Target, the hydrogenase maturation factor HypA from Methanosarcinaceae: MHEYSLACEIMNNVLSIAQENNAKEINSITVGVGRLAHVNPDQLMFCIESLCEDNVATGAEIILNEIYPEMQCQCGYLGEGKQFCTVGDEIIDDIRAFLEVPCPECEKMMHASGGRDLIIESIDIEQ

Starting design, a 94-residue minibinder: GPPDDPRITIPIPVHQNFKLTLRYELEAGQGGRPASDAEVDRVYARVEAAIARELGLTPAELATPQLSDRERPAALAVTLRVASEYIEERRRAQ

Here is the predicted structure of the unmutated complex.
Amino acid sequence: MHEYSLACEIMNNVLSIAQENNAKEINSITVGVGRLAHVNPDQLMFCIESLCEDNVATGAEIILNEIYPEMQCQCGYLGEGKQFCTVGDEIIDDIRAFLEVPCPECEKMMHASGGRDLIIESIDIEQ
Amino acid sequence: GPPDDPRITIPIPVHQNFKLTLRYELEAGQGGRPASDAEVDRVYARVEAAIARELGLTPAELATPQLSDRERPAALAVTLRVASEYIEERRRAQ
């Protein structure tokens, strides 16, 4: 995935909504990045920051939140995906951790729900 | 900041975020080639129809930021499934 193209689309939406709300400035932009979306969050951040120039978003804080899937089993077990990305007390940054997760109750392979989206959660503006 | 700060938080309508996700999925399924706005809009019309049929959520409800914690992931799952079906239809047509 080309993160610059995606950052352009994000900023087109952000600037359009800011204009519709008569924003004098955008103070921050909050984006949710799914752990199962094939997007490099550091590269996306860099691209968004570079597009916050010479517009109402100049100097805006960019906040990226990670979105984890919910893990579900046919036996009825539900778990937050984040807990399946740990070894001891450390969170493993490998997205493949969600693809081969046996249920802790019955050991059948679980299904990941959510965590594949890329969203603009909100913008904070000054009118 | 000062107590009279005119800062406001604007939430983003759900349909804009679903279109963003749809574009990402179509481009990934096409080897990273950009999807046109017309293609995204065409596939999104199928997404809206499927969401309405399967979940009872209208396009007007998707034009707000206000889906519940249960409805949003369900609507996202429909969006991703429709994208996958479209990509498979394209492959079969070749």
């Amino acid at each position: 995935m080309h993160e610059y193209s995606l950052a352009c689309e994000i900023m087109n939406n952000v600037l359009s909504i800011a204009q519709e709300n008569n924003a004098k400035e955008i103070n921050s932009i909050t984006v949710g990045v799914g752990r199962l979306a094939h997007v490099n969050p550091d590269q996306l951040m860099f691209c968004i920051e570079s597009l916050c120039e010479d517009n109402v978003a100049t100097g805006a804080e960019i906040i990226l939140n990670e979105i984890y899937p919910e893990m579900q089993c046919q036996c009825g077990y539900l778990g937050e995906g984040k807990q399946f990305c740990t070894v001891g007390d450390e969170i493993i940054d490998d997205i493949r951790a969600f693809l081969e997760v046996p249920c802790p109750e019955c050991e059948k392979m679980m299904h990941a729900s959510g965590g594949r989206d890329l969203i603009i959660e909100s913008i904070d503006i000054e009118q | 900041g000062p107590p009279d700060d005119p800062r406001i938080t604007i939430p983003i309508p759900v349909h804009q975020n679903f279109k963003l996700t749809l574009r990402y999925e179509l481009e990934a399924g096409q080897g990273g080639r950009p999807a046109s706005d017309a293609e995204v809009d065409r596939v999104y019309a199928r997404v809206e129809a499927a969401i309405a049929r399967e979940l009872g959520l209208t396009p007007a409800e998707l034009a707000t930021p206000q889906l519940s914690d249960r409805e949003r992931p369900a609507a996202l799952a429909v969006t991703l499934r429709v994208a996958s079906e479209y990509i498979e239809e394209r492959r079969r047509a070749q």

The site on HypA combines a helix near the N-terminus, bearing Glu9, Ile10 and Ile17, with a strand running from Leu118 to Glu126 and some neighbouring loops. The binder's N-terminal loop pairs with that strand through backbone hydrogen bonds, while its helix 1 lies against both helix and strand.

All structures and outcomes here are computed from models of the interface, not measured. Each round makes one substitution in the current lead, the best design so far.

## Round 1: position 17

What does glutamine in place of Asn17, in the binder's helix 1, do to the complex?

Result: It is predicted to destabilize the complex, so Asn17 stays. Asparagine rests against target Ile119 and Ile120 and hydrogen bonds to the Ile120 backbone, whereas glutamine keeps only the Ile119 contact. Its extra methylene probably carries the amide past its partner.

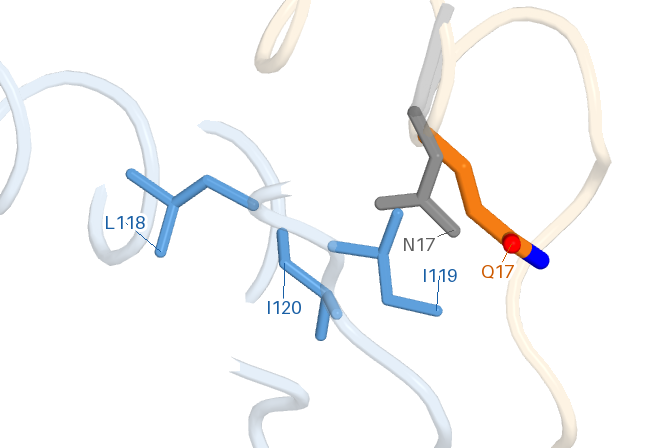
Glutamine in place of Asn17 near target Leu118, Ile119 and Ile120, with the old side chain gray, the new one orange and target residues blue. Each close-up shows one of several predicted models, with close polar atoms joined by dashes; the text goes by what most predictions agree on, which may be fewer bonds.

## Round 2: position 17

How does the binder fare with isoleucine in place of Asn17?

Result: It is predicted to bind far worse, and the substitution is dropped. No reliable bound arrangement emerges. Isoleucine's side chain cannot hydrogen bond to the backbone of target Ile120, and hydrophobic character apparently does not compensate.

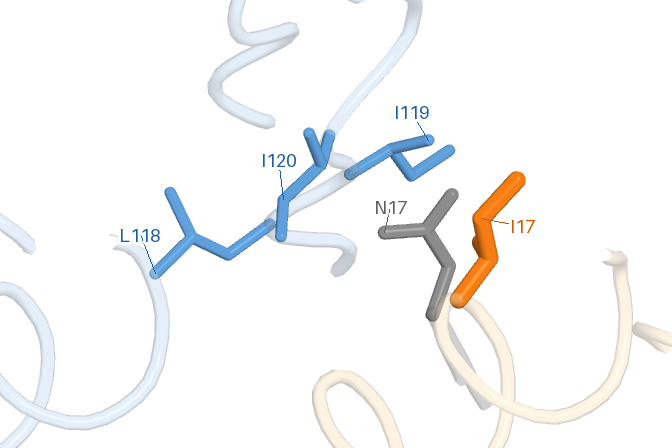
Isoleucine in place of Asn17, with target Leu118, Ile119 and Ile120.

## Round 3: position 10

What follows from tryptophan in place of Ile10, in the binder's N-terminal loop?

Result: A large predicted loss, so isoleucine remains. It nestles against target Asn21, Ile123 and Ile125, and its backbone pairs with that of Ile123. The variant cannot be placed on the target with confidence; the bulky indole may disrupt both packing and pairing.

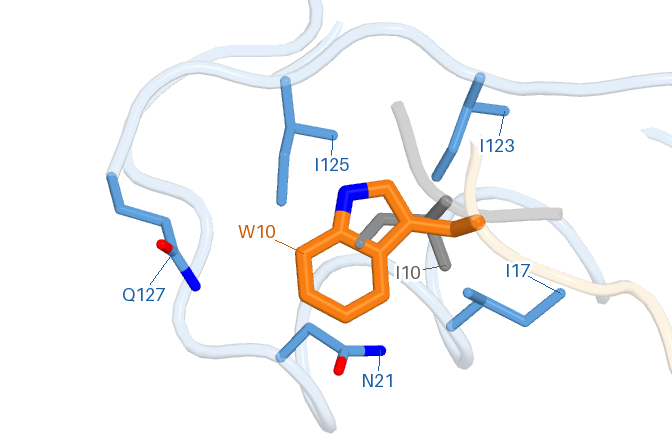
Tryptophan in place of binder Ile10, with target Ile17, Asn21, Ile123 and Ile125.

## Round 4: position 76

What is the effect of tyrosine in place of Leu76, in the binder's helix 4?

Result: It is predicted to be neutral and is not kept. Tyrosine preserves leucine's contact with target Asp117 and adds a hydrogen bond to it. However, binder Thr21 loses its hold on target Asp117 and Leu118, and binder Leu80 leaves target Arg116, which may cancel any benefit.

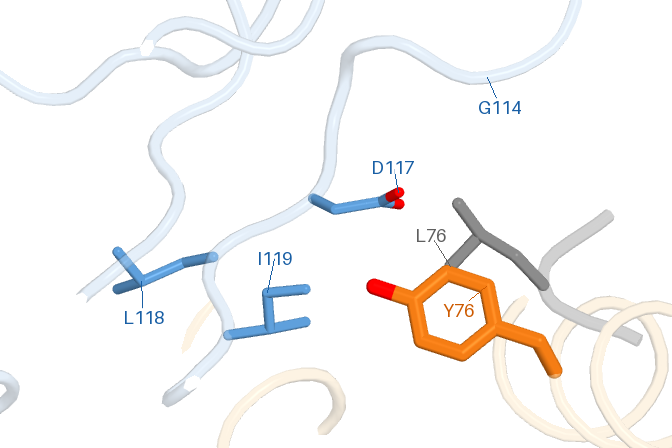
Tyrosine in place of Leu76, with target Asp117, Leu118 and Ile119.

## Round 5: position 20

What happens with tyrosine in place of Leu20, in the binder's helix 1?

Result: The variant comes out far behind in the prediction and is set aside. Leucine spans the target's helix and strand, touching Glu9, Ile10 and Leu118. Tyrosine yields no dependable model of the complex, plausibly because its ring is too large for that space.

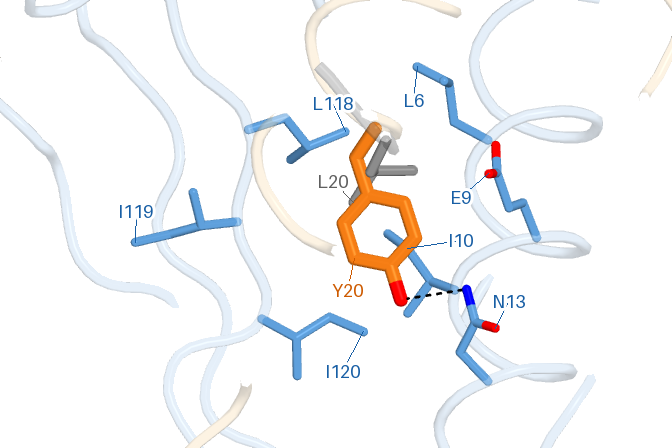
Tyrosine in place of Leu20, with target Leu6, Glu9, Ile10 and Leu118.

## Round 6: position 20

How does histidine in place of Leu20 compare with the current lead?

Result: It is predicted to bind worse, and leucine stays. The binder's placement is again uncertain, so new contacts cannot be read. A polar ring is probably a poor match for target Ile10 and Leu118.

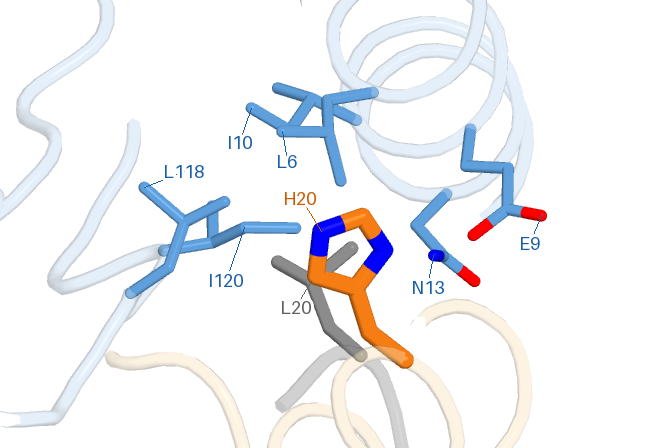
Histidine in place of Leu20, with target Glu9, Ile10, Leu118 and Ile120.

## Round 7: position 17

What does glutamate in place of the binder's Asn17 bring?

Result: It is predicted to be strongly deleterious and is discarded. The prediction settles on no trustworthy binding mode. Glutamate is longer than asparagine, is charged and lacks a side-chain donor, so it probably cannot reproduce the hydrogen bond to target Ile120.

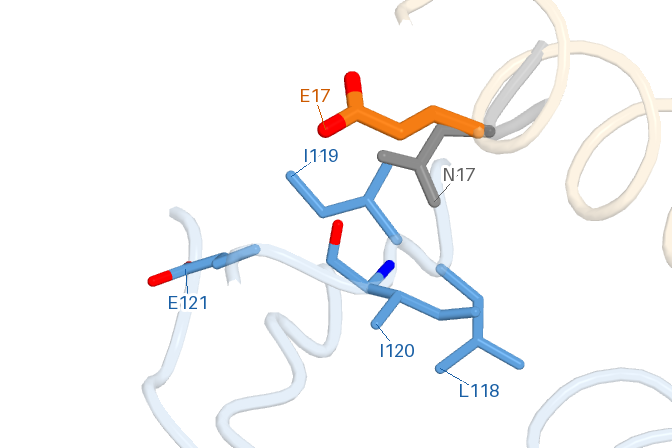
Glutamate in place of Asn17, with target Ile119, Ile120 and Glu121.

## Round 8: position 8

How does the design fare with asparagine in place of Ile8, in the binder's N-terminal loop?

Result: It comes out ahead in the prediction and becomes the current lead. The backbone hydrogen bond with target Ile125 survives, while isoleucine's packing against target Ile125 and Gln127 goes. Binder Pro13 now meets target Ile17, but binder Pro6 and Ile12 lose touch with target Glu126 and Ser122, respectively. These contacts do not readily explain the gain.

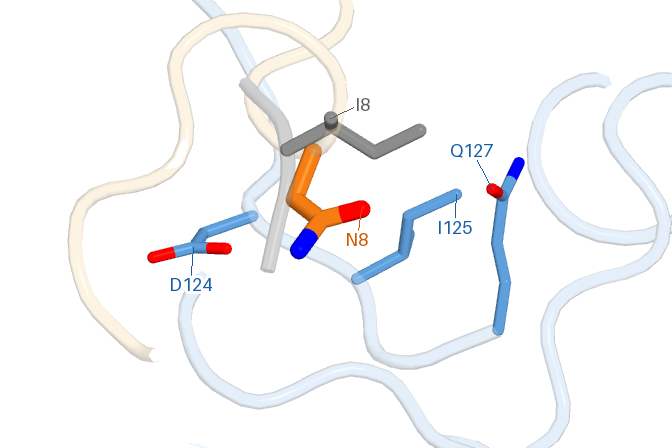
Asparagine in place of Ile8, with target Asp124, Ile125 and Gln127.

## Round 9: position 23

What changes with lysine in place of Arg23, in the binder's helix 1?

Result: Predicted binding is about the same, and arginine is retained. Lysine still lies against target Glu9 but lacks arginine's salt bridge to it. A flexible, positive side chain near the glutamate may be enough.

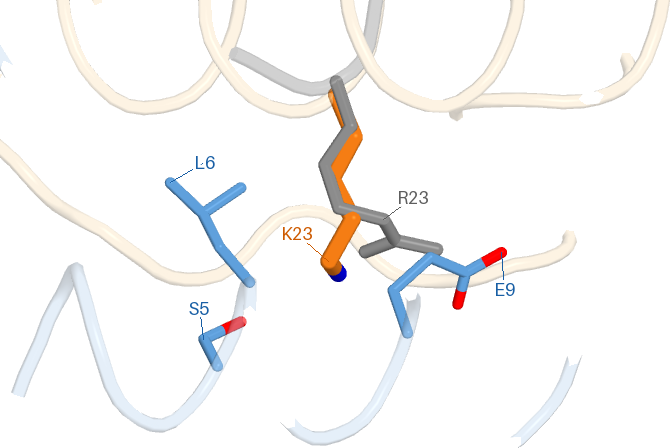
Lysine in place of Arg23, with target Ser5, Leu6 and Glu9.

## Round 10: position 8

What is the effect of methionine in place of the binder's new Asn8?

Result: The two come out level in the prediction, so Asn8 stays. Methionine keeps the backbone bond to target Ile125 and adds packing against Ile125 and Gln127, while binder Pro6 and Thr9 gain hydrogen bonds to the target. A richer set of contacts evidently need not improve predicted binding.

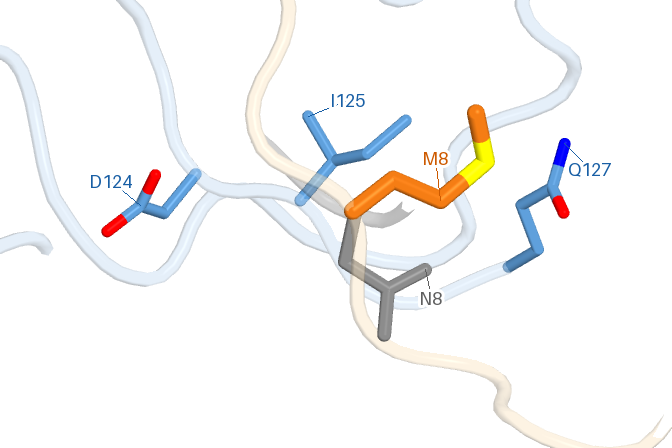
Methionine in place of Asn8, with target Asp124, Ile125 and Gln127.

## Round 11: position 20

What does proline in place of the binder's Leu20 do?

Result: It is predicted to destabilize the complex greatly and is not adopted. In the current lead, leucine touches target Glu9, Ile10 and Leu118 through Ile120. With proline, no convincing complex is found. It has less reach and no backbone NH, so it may both vacate this space and distort helix 1.

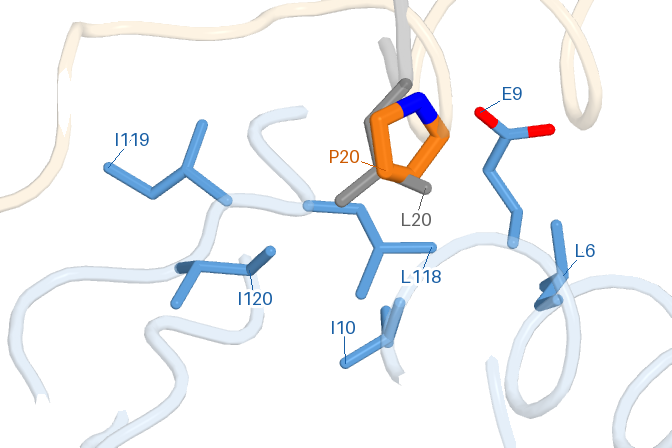
Proline in place of Leu20, with target Glu9, Ile10 and Leu118 through Ile120.

## Round 12: position 19

What happens with arginine in place of Lys19, in the binder's helix 1?

Result: A predicted gain, and Arg19 joins Asn8 in the current lead. Lysine has no consistent contact with the target, whereas arginine lies against target Glu9 and forms a salt bridge, probably helped by its longer reach. Binder Arg23 also gains a hydrogen bond to target Ser5, and binder Ile12 regains contact with target Ser122.

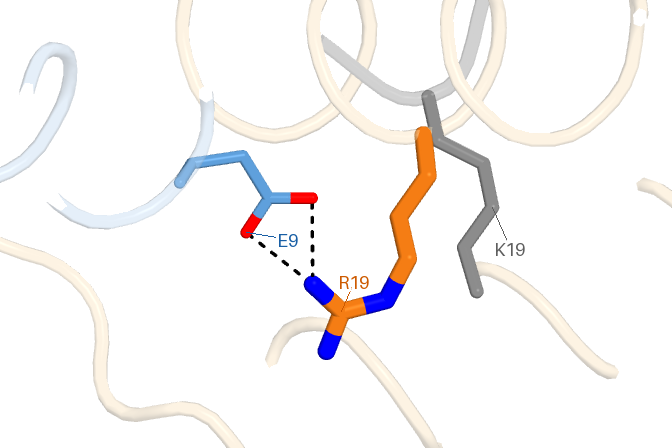
Arginine in place of Lys19, with target Glu9.

## Round 13: position 27

How does glutamine in place of Glu27, further along the binder's helix 1, compare?

Result: It is predicted to bind far worse, so glutamate stays. Glutamate sits against target His2 and hydrogen bonds to both His2 and Ser5; glutamine retains only the Ser5 bond. Binder Arg23 also loses its bond to target Ser5, and binder Pro34 its contact with target Met1. Since the two side chains are similar in shape, the carboxylate seems to be what matters.

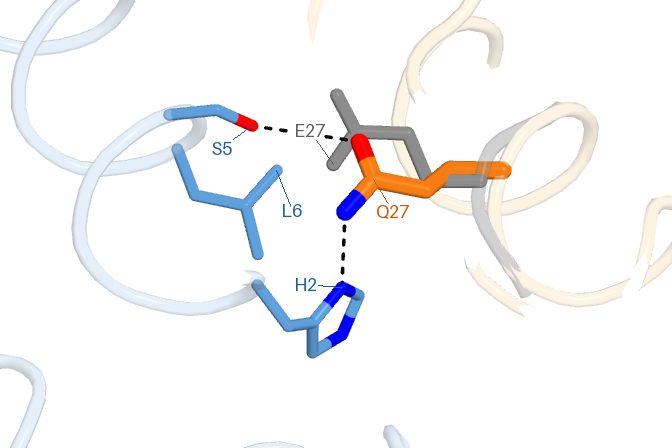
Glutamine in place of Glu27, with target His2, Ser5 and Leu6.

## Round 14: position 20

What follows from lysine in place of the binder's Leu20?

Result: The predicted loss is large, leaving the current lead unchanged. The variant has no well-defined position on the target. Taking leucine's place beside target Ile10, Leu118 and Ile119 would probably bury a charge among nonpolar groups, a cost that nearby Glu9 apparently cannot repay.

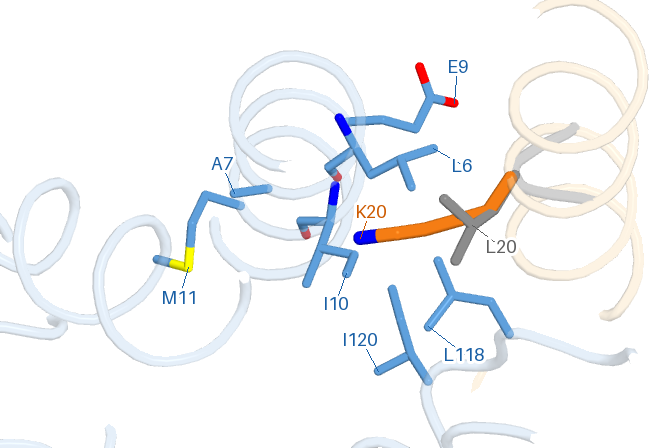
Lysine in place of Leu20, overlaid on the earlier design's pose, with target Glu9, Ile10, Leu118 and Ile120.

## Round 15: position 27

What does histidine in place of the binder's Glu27 bring?

Result: It falls far behind in the prediction and is dropped. Histidine still touches target His2 but hydrogen bonds to neither His2 nor Ser5, and binder Arg23 again loses its bond to Ser5. This supports the inference that the start of the target helix favors a carboxylate.

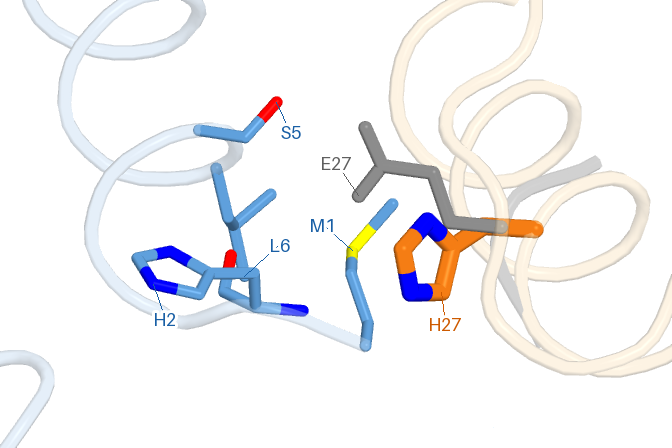
Histidine in place of Glu27, with target Met1, His2 and Ser5.

## Round 16: position 16

What changes with serine in place of Gln16, early in the binder's helix 1?

Result: It is predicted to stabilize the complex and enters the current lead. Glutamine leans on target Asn13 and Ile17; serine gives up Ile17 but stays against Asn13 and hydrogen bonds to it. That bond may outweigh losses elsewhere, including the salt bridge between binder Glu25 and target Arg116.

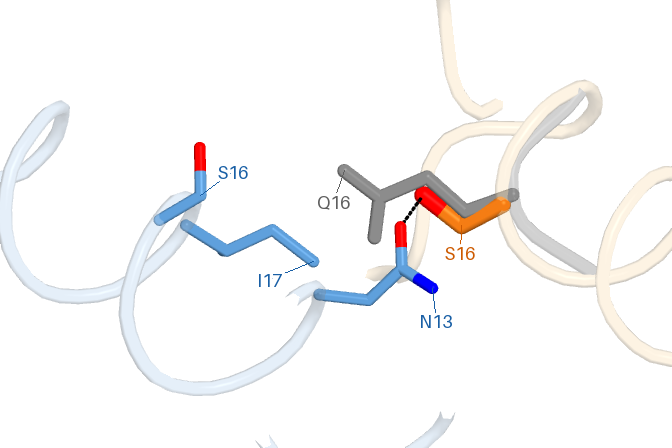
Serine in place of binder Gln16, with target Asn13, Ser16 and Ile17.

## Round 17: position 23

How does the binder fare with tyrosine in place of Arg23?

Result: The substitution is predicted to be highly deleterious, and arginine stays. Tyrosine touches target Ser5, Leu6 and Glu9 but makes neither the Ser5 hydrogen bond nor the Glu9 salt bridge. Binder Ser16 also parts from target Asn13, and binder Arg19 loses its packing against Glu9, suggesting that the rigid, neutral ring unsettles its neighbours.

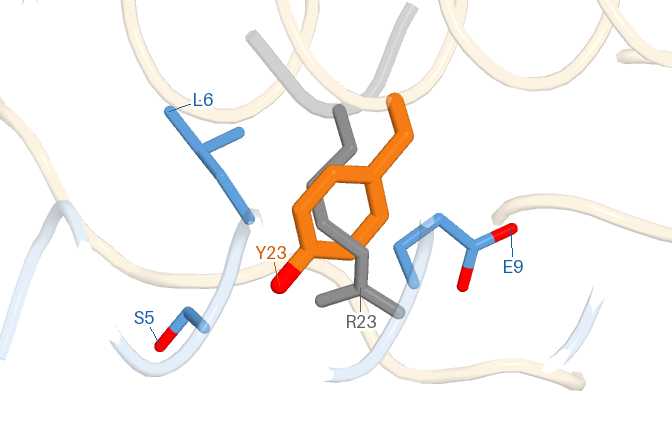
Tyrosine in place of Arg23, with target Ser5, Leu6 and Glu9.

## The best design

The top-ranked design carries Asn8, Ser16 and Arg19 and is predicted to bind far better than the start, with a confidently modelled interface.

Its sequence: GPPDDPRNTIPIPVHSNFRLTLRYELEAGQGGRPASDAEVDRVYARVEAAIARELGLTPAELATPQLSDRERPAALAVTLRVASEYIEERRRAQ

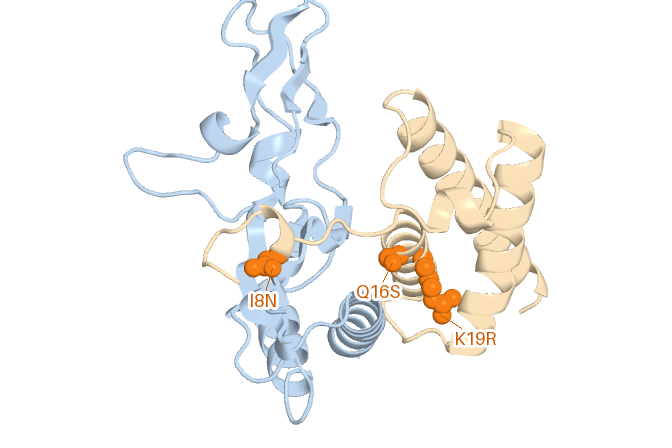
The whole final complex, with the target pale blue, the binder pale orange and side chains that differ from the start as orange spheres.

## What does HypA want from a binder?

At the centre of the site, the predictions favor two closely fitted binder residues. Asn17 offers a short amide to the backbone of target Ile120, and longer, acidic or nonpolar replacements all fall behind. Leu20 supplies an aliphatic side chain between the target's helix and strand, where tyrosine, histidine, lysine and proline are all disfavored.

Along the target helix, the predictions favor matched polar groups: a small hydroxyl at binder position 16 for Asn13, arginine at 19 and a positive side chain at 23 for Glu9, and a carboxylate at 27 for His2 and Ser5. They argue against tyrosine at 23 and against removing the charge at 27.

Along the target strand, the favored designs keep backbone pairing through binder positions 8 and 10. Position 8 accepts asparagine or methionine about equally, while position 10 is predicted to want a compact hydrophobic side chain such as isoleucine, without the bulk of tryptophan.